# Mutating a minibinder against a Treponema PIN domain nuclease

The target is a PIN domain nuclease from Treponema sp.

Target sequence: MIFVLDASAAFEVAFNRPRADKYRTLLMEADKIIAPHFYINEVSNVLSKYVRGGYINEQNAQLTLALMLQYVDEYEDSGENAVESLHEAIHLNHPAYDMYYFTLARRNAATLLTEDTALAQLAKEQGVFLA

Starting minibinder: GLDDFSEEELKKMAKATLKILEKLLRETDPDDPEAIDIAMALLSLIALYRRAIREVRRRRRRRGGRRRR

The predicted pose of the binder on its target:
Amino acid sequence: MIFVLDASAAFEVAFNRPRADKYRTLLMEADKIIAPHFYINEVSNVLSKYVRGGYINEQNAQLTLALMLQYVDEYEDSGENAVESLHEAIHLNHPAYDMYYFTLARRNAATLLTEDTALAQLAKEQGVFLA
Amino acid sequence: GLDDFSEEELKKMAKATLKILEKLLRETDPDDPEAIDIAMALLSLIALYRRAIREVRRRRRRRGGRRRR
Repeated sequence: MIFVLDASAAFEVAFNRPRADKYRTLLMEADKIIAPHFYINEVSNVLSKYVRGGYINEQNAQLTLALMLQYVDEYEDSGENAVESLHEAIHLNHPAYDMYYFTLARRNAATLLTEDTALAQLAKEQGVFLA
Repeated sequence: GLDDFSEEELKKMAKATLKILEKLLRETDPDDPEAIDIAMALLSLIALYRRAIREVRRRRRRRGGRRRR
């Protein structure tokens, strides 16, 4: 089973939020975990906010980043699905960066792992598998 | 090392360790500093498991591509 990992689901694990046990099991059962390169940008951005807000220190943020990047087996070049992602963002009236996860999942017949309720609802409506 | 095991053996070991750590975390006061250590251990377990799986697969590609003897 192939999973596309959204940053929100990854942080559910990293910060031990209520659904962390579910995602840990799925990450262990996966044949392959993929994500767009944008996942790295999102993870870095969230961690930077947590450090600046005083919730974690810089050393722990650096360690957490390194570990969260290791969850993903292959990072997919966003240039490969950019045209499709833009098209879907316009057609489905949804932010384009979420469409990189959505189109990657559809292209690979992968299950999308996300805590973003708007993205999850869209995936359900469009027939993209959800965990 | 961990990459000397099959993928199935690695999964089995990781799932067993996962269950132990998740149980310990549930039994630990969320305000106790130890809870942070256990959560970090869980984060590390997932990362180490995925890295080990990738290494096993990489070694198979090298062995499948040529004989060493």

All structures and outcomes here are computed predictions, and none has been tested experimentally.

## Mutant 1

A14G + K15L outperforms the starting design in silico. In the binder's first helix, Lys15 formed a salt bridge with target Glu29, whereas Leu15 lies against Thr25, Met28 and Glu29. Binder Gly14 loses most of the alanine's contact with Met28, and binder Lys11 now reaches target Asp31. Broader nonpolar coverage of this target helix may explain the gain, though the two mutations cannot be separated. This becomes the parent sequence.

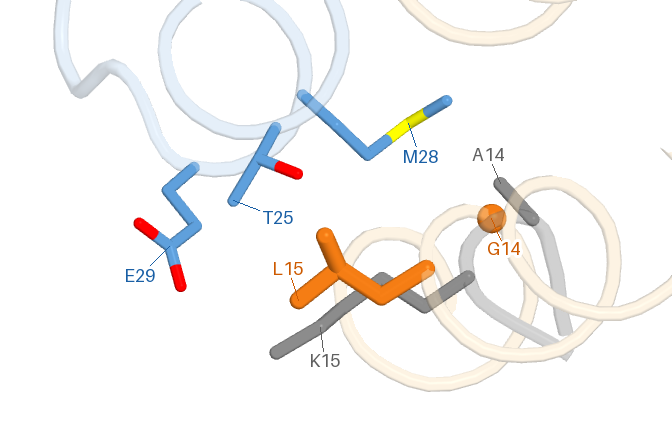
K15L and A14G beside target Thr25, Met28 and Glu29, with old side chains in gray, new ones in orange and target residues in blue. Only one of the repeated predictions is pictured each time, with dashes for its possible hydrogen bonds; the text goes by what most predictions agree on, which may be fewer bonds.

## Mutant 2

L42Y + R57K is predicted to weaken binding sharply. In the binder's second helix, Leu42 rested against target Arg24, but the tyrosine finds no stable partner. Lys57 preserves the arginine's hydrogen bond to the backbone of target Asp31. That makes the bulkier ring at 42 the likelier culprit. The parent sequence stays.

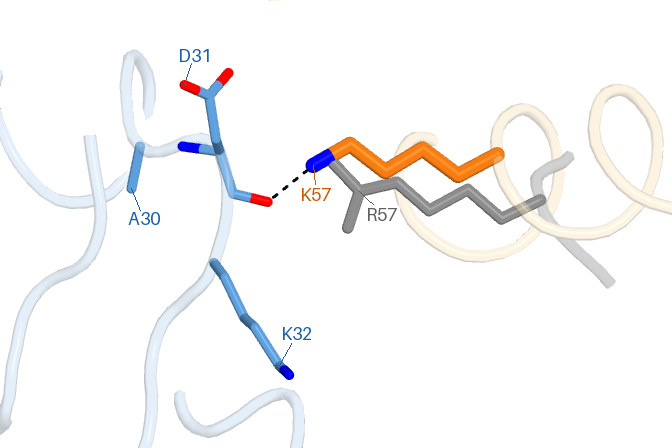
R57K near target Ala30, Asp31 and Lys32.

## Mutant 3

K11D + L45F is computed to be highly unfavorable and is dropped. Binder Lys11 hydrogen-bonded to the backbone of target Glu29 and paired with Asp31. Aspartate does neither, as one would expect of a short, negative side chain facing an acidic patch. Binder Phe45 touches target Met28 just as the leucine did, so the contacts point toward position 11.

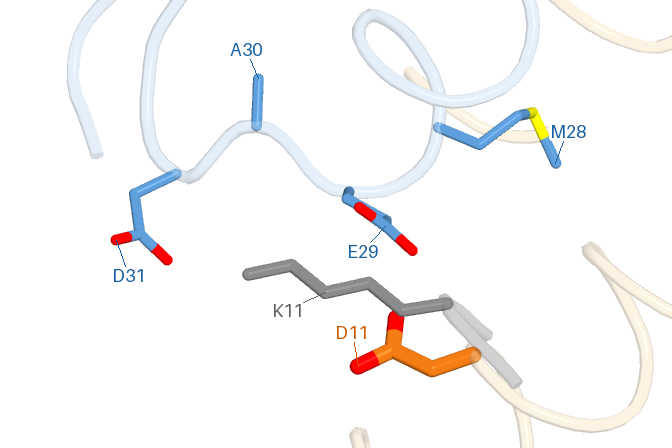
K11D with target Met28, Glu29, Ala30 and Asp31.

## Mutant 4

With E22N + Y49I, the design performs about as well in silico as the parent sequence, which is retained. Binder Glu22 had a salt bridge to target Arg24 but sat close to the like-charged Asp21. Asn22 hydrogen-bonds to Arg24 and touches Val13, while Ile49 gives up the tyrosine's contact with target Met28. The binder shifts, and its Lys19 pairs with Asp21 as Lys11 loses Asp31, so gains and losses may cancel.

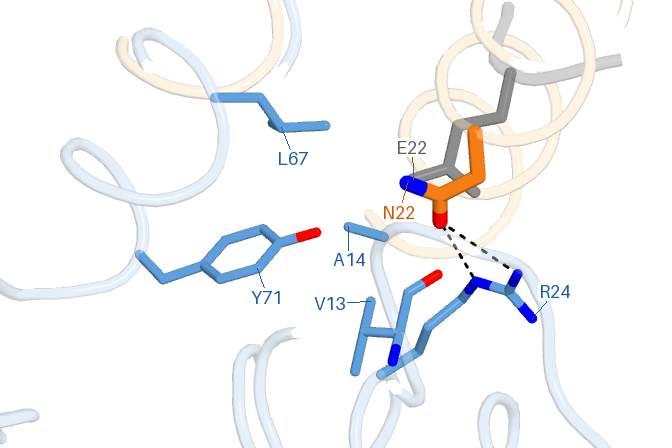
E22N with target Val13, Ala14, Arg24, Leu67 and Tyr71, the old binder superimposed on the new pose.

## Mutant 5

M40F + L43M is expected to enhance affinity. Both positions lie in the binder's second helix. Met40 touched only target Leu63, and the broader phenylalanine covers Asn60 too. Met43 keeps the leucine's contacts with target Ala14 and Leu67, and binder Arg50 picks up Tyr71. Fuller packing along this largely nonpolar helical face is a plausible explanation. Both mutations enter the parent sequence.

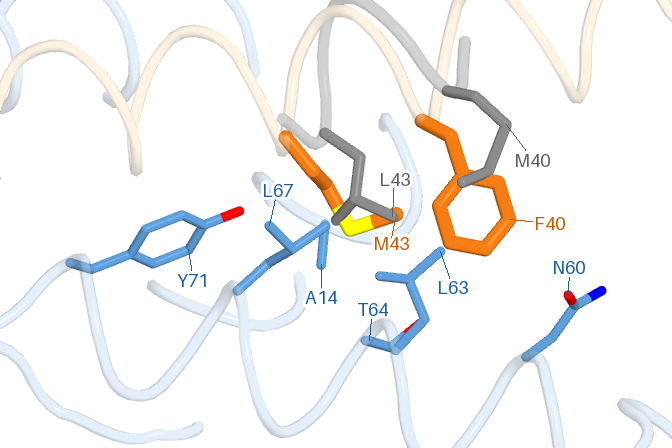
L43M and M40F among target Ala14, Asn60, Leu63, Thr64, Leu67 and Tyr71.

## Mutant 6

E22K + R26K underperforms in silico, leaving the parent sequence unchanged. Reversing the charge at binder position 22 creates a salt bridge with target Asp21 but sacrifices the one with Arg24. Meanwhile, Lys26 fails to maintain the arginine's pairing with Asp21, and binder Lys11 loses target Asp31. Relieving the repulsion at 22 apparently does not make up for these losses.

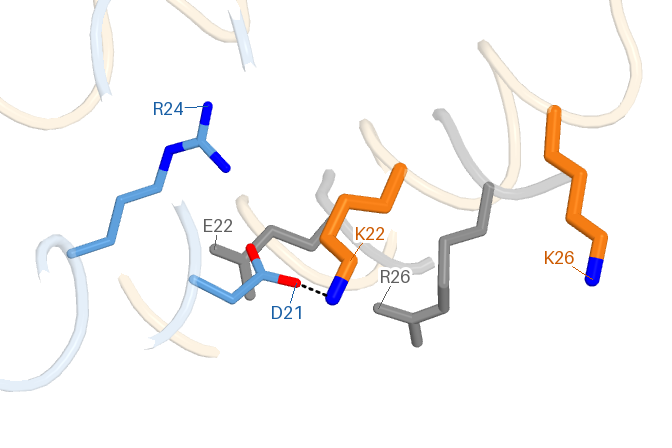
E22K and R26K opposite target Asp21 and Arg24.

## Mutant 7

I46N + Y49R is predicted to be very harmful and is discarded. Binder Ile46 sat among target Arg24, Leu27 and Tyr71, with Tyr49 against Met28. The mutant cannot be placed reliably, so its contacts are unknown. Since isoleucine at 49 was tolerated in mutant 4, I suspect the polar asparagine in a greasy site, although the new charge at 49 could also matter.

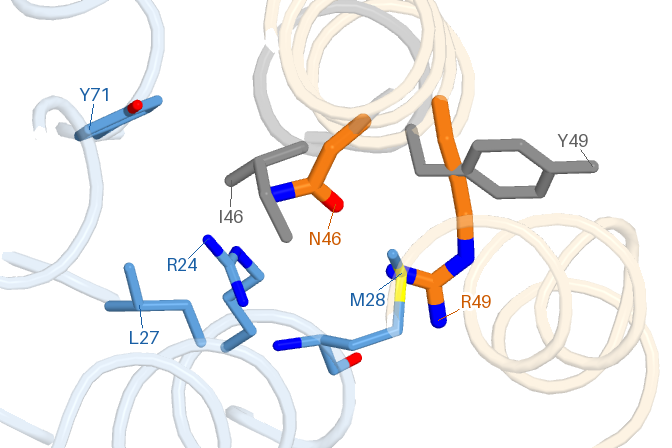
I46N and Y49R laid onto the parent sequence's pose, with target Arg24, Leu27, Met28 and Tyr71.

## Mutant 8

For R50E + R54W, the prediction is a severe weakening of binding. Binder Arg50 hydrogen-bonded to the backbone of target Leu27 and Ala30, Arg54 did so at Gln70 and Val72, and both formed salt bridges with Asp73. Glutamate would repel that aspartate, and tryptophan cannot reproduce an arginine's charge or spread of donors. No dependable binding mode emerges, and both arginines stay.

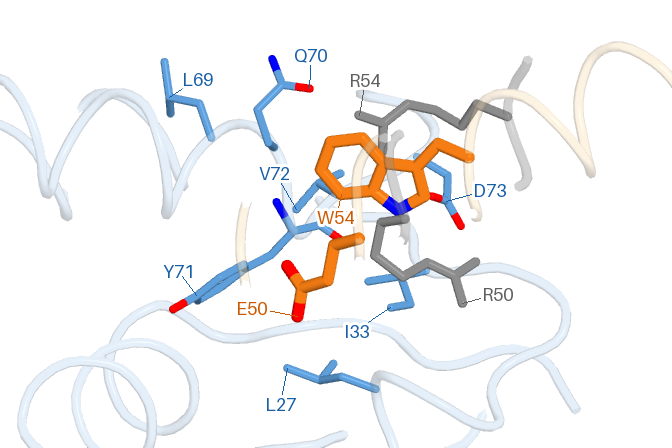
R50E and R54W laid onto the parent sequence's pose, with target Leu27, Ile33, Leu69, Gln70, Tyr71, Val72 and Asp73.

## Mutant 9

L15K + F40P is expected to reduce affinity, so neither mutation is kept. Returning lysine to binder position 15 restores the salt bridge to target Glu29 but uncovers Thr25. Pro40 abandons the phenylalanine's contacts with target Asn60 and Leu63, and proline may also distort the second helix. Either change could account for the decline.

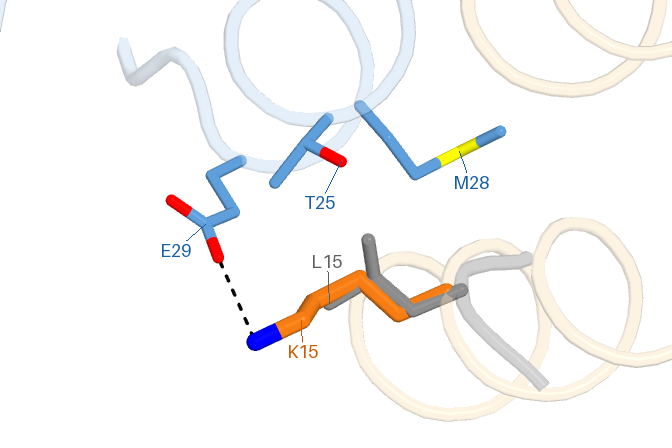
L15K alongside target Thr25, Met28 and Glu29.

## Mutant 10

T17A + A39I is computed to be favorable. Binder Ala39 had no lasting contact with the target, but the longer isoleucine reaches Asn16 in a target loop. Binder position 17 makes no persistent contact as either threonine or alanine. The added packing may be responsible, though alanine could help by stabilizing the first helix. The pair is carried into the parent sequence.

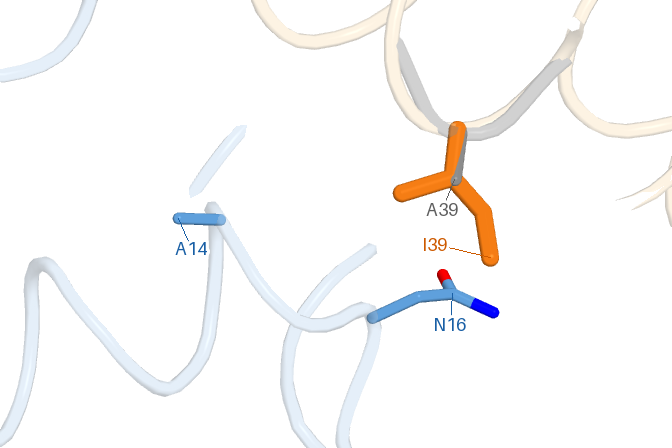
A39I next to target Ala14 and Asn16.

## Mutant 11

E22Q + R50H is predicted to weaken binding and is not adopted. Binder Gln22 still touches target Asp21, now without repulsion, but loses the salt bridge to Arg24. His50 keeps the backbone hydrogen bond to target Leu27, yet misses Ala30 and Tyr71 and offers Asp73 a hydrogen bond in place of a salt bridge. Histidine seems too short and too weakly charged to replace this arginine fully.

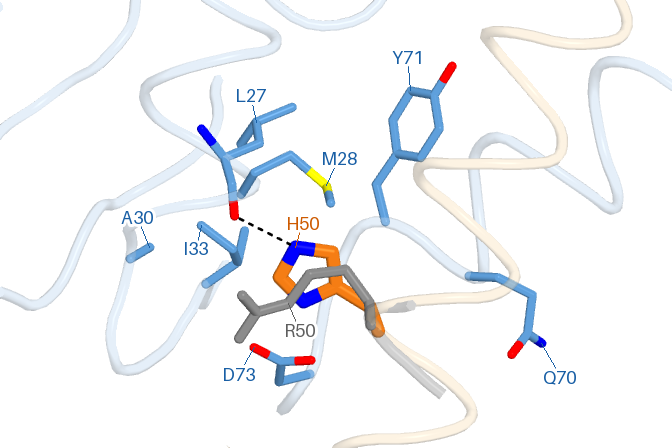
R50H with target Leu27, Met28, Ala30, Ile33, Gln70, Tyr71 and Asp73.

## Mutant 12

The parent sequence outperforms L15E + I46V in silico and remains in place. Binder Glu15 loses the leucine's packing on target Thr25, Met28 and Glu29, and puts a negative charge beside Glu29. Val46 touches the same target residues as isoleucine: Arg24, Leu27 and Tyr71. Repulsion and lost packing at 15 are the visible costs, but the smaller valine may also fill its site less well.

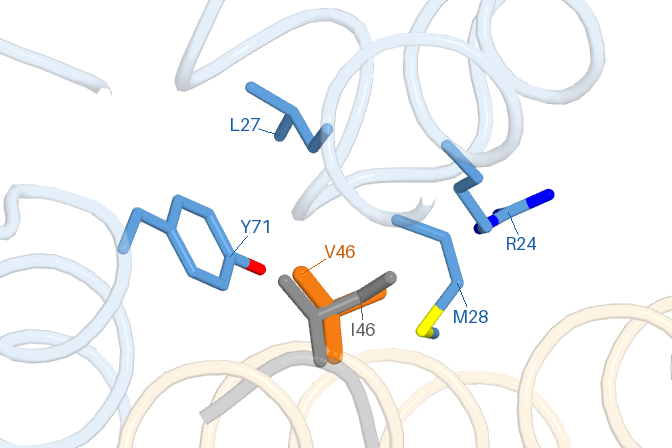
I46V amid target Arg24, Leu27, Met28 and Tyr71.

## Mutant 13

M43Q + A47I is predicted to be harmless but no real improvement, so the parent sequence stands. Binder Gln43 keeps the methionine's contact with target Leu67 and exchanges Ala14 for a hydrogen bond to Tyr71. Ile47 touches target Leu67 and Gln70, as alanine did, while binder Ile46 loses Leu27 and Tyr71. Position 43 appears to accept a flexible polar side chain that finds a partner.

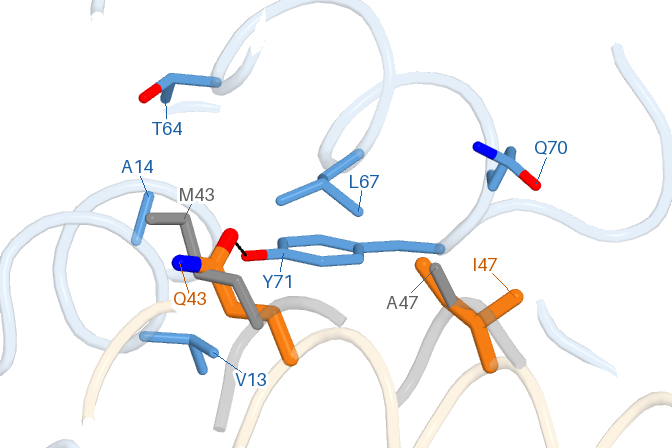
M43Q and A47I with target Val13, Ala14, Thr64, Leu67, Gln70 and Tyr71.

## Mutant 14

E22D + F40L is computed to be unfavorable and is set aside. The shorter Asp22 on the binder retains the salt bridge to target Arg24 while withdrawing from Asp21, losing both packing and repulsion there. Leu40 touches target Leu63 but no longer Asn60, resembling the original methionine. This fits a preference for a broad ring at 40, without isolating it.

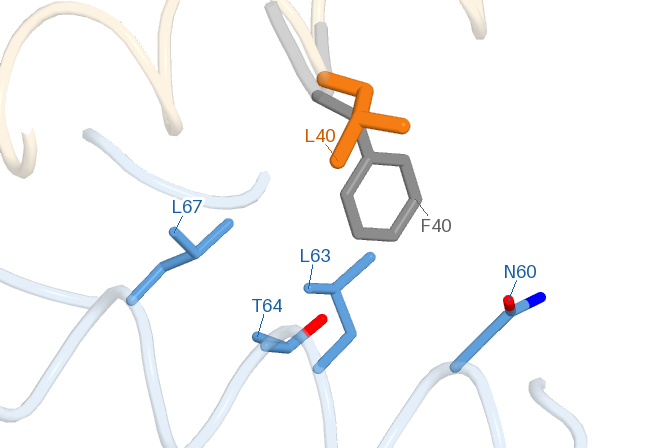
F40L facing target Asn60, Leu63, Thr64 and Leu67.

## Mutant 15

L42F + M43L is expected to reduce affinity greatly and is not kept. Binder Phe42 still contacts target Arg24, and Leu43 adds Thr64 to the methionine's partners, Ala14 and Leu67. The salt bridge from binder Glu22 to Arg24 disappears, but the contacts hardly explain so large a drop. Leucine at 43 was present in earlier parent sequences, so, as in mutant 2, I suspect an aromatic ring fits poorly at 42.

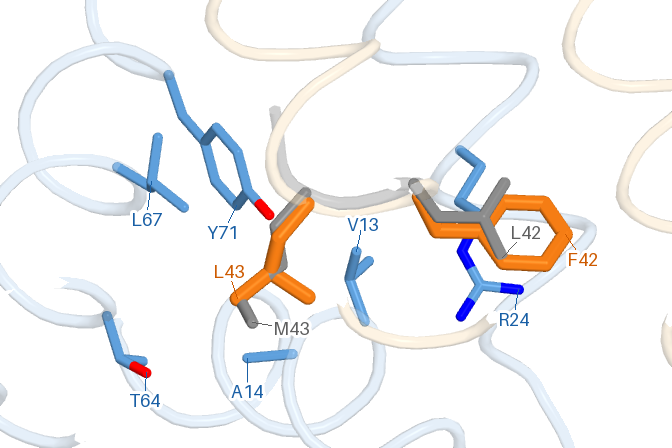
M43L and L42F with target Val13, Ala14, Arg24, Thr64, Leu67 and Tyr71.

## Mutant 16

I46V + R50H underperforms badly in silico, and the parent sequence is kept. Binder Val46 holds target Arg24 and Tyr71 but this time loses Leu27. His50 again lacks the arginine's backbone bond to Ala30, its contact with Tyr71 and its salt bridge to Asp73. Each mutation appeared in a milder setback with another partner, which suggests that shortening both neighbors compounds the damage.

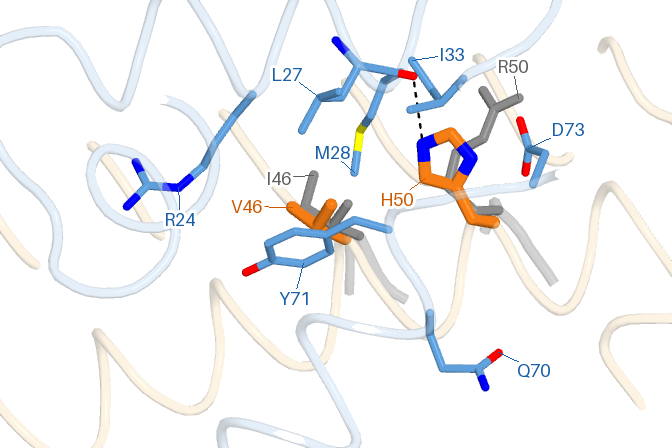
R50H and I46V with target Arg24, Leu27, Met28, Ile33, Gln70, Tyr71 and Asp73.

## Mutant 17

A47F + Y49L is predicted to be harmful and goes no further. Binder Ala47 fitted against target Leu67 and Gln70, whereas phenylalanine only grazes Gln70. Leu49 retains little of the tyrosine's contact with target Met28. The binder moves, breaking its Lys11 interactions with the Glu29 backbone and Asp31. Given that isoleucine was tolerated at 47, the ring may simply exceed the available space.

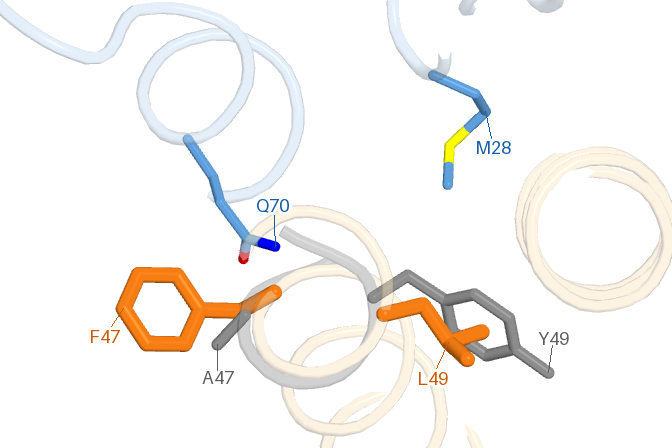
A47F and Y49L near target Met28 and Gln70, the old binder superimposed on the new pose.

## Mutant 18

L18Y + I46K is computed to be strongly unfavorable and is not carried forward. Binder Tyr18 keeps the leucine's contacts with target Arg24 and Met28 and adds a hydrogen bond to Gln70. Lys46 leaves the site formed by Arg24, Leu27 and Tyr71, instead touching Met28 and bonding to Gln70. The whole binder shifts, and the new hydrogen bonds apparently cannot replace the isoleucine's nonpolar fit.

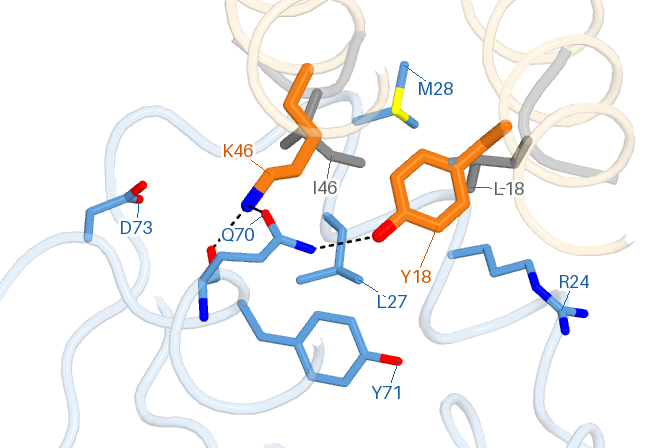
I46K and L18Y with target Arg24, Leu27, Met28, Gln70, Tyr71 and Asp73, the old binder superimposed on the new pose.

## The resulting design

The best design is mutant 10, which carries A14G + K15L + T17A + A39I + M40F + L43M. It far outperforms the starting design in silico, and its interface is predicted with confidence.

Final sequence: GLDDFSEEELKKMGLAALKILEKLLRETDPDDPEAIDIIFALMSLIALYRRAIREVRRRRRRRGGRRRR

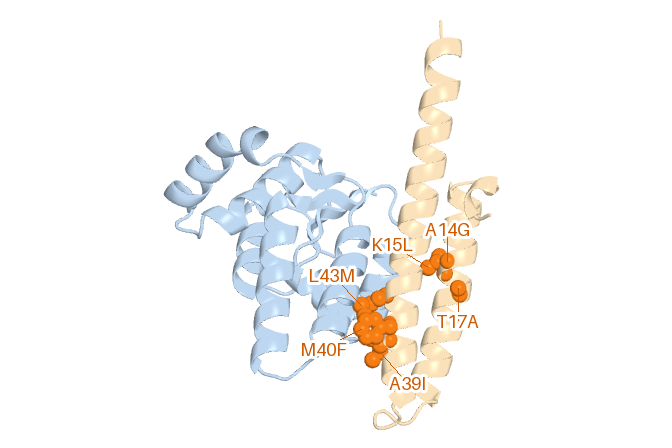
The whole final complex, with the target in pale blue, the binder in pale orange and side chains that differ from the start as orange spheres.

## What this target wants from a binder

Because the mutations came in pairs, preferences at single positions are inferences. The predictions favor well-fitted nonpolar side chains against the target's helices. Binder Leu15 and Leu18 cover the area around target Met28, Leu42 lies against Arg24, and Ile46 sits among Arg24, Leu27 and Tyr71. Binder Ile39 and Phe40 extend the packing to target Asn16, Asn60 and Leu63. There is some latitude at binder position 43, where methionine or glutamine serves, at 47, which takes alanine or isoleucine, and at 49.

At the target's acidic loops, the predictions favor long, positive side chains: binder Lys11 toward Asp31, and Arg50 and Arg54 toward Asp73 and the nearby backbone. Binder Glu22 pairs with target Arg24, and no replacement tried gives a better design.

The predictions argue against acidic residues at binder positions 11, 15 and 50, histidine at 50, aromatic rings at 42 and 47, proline at 40, and smaller, polar or charged side chains at 46.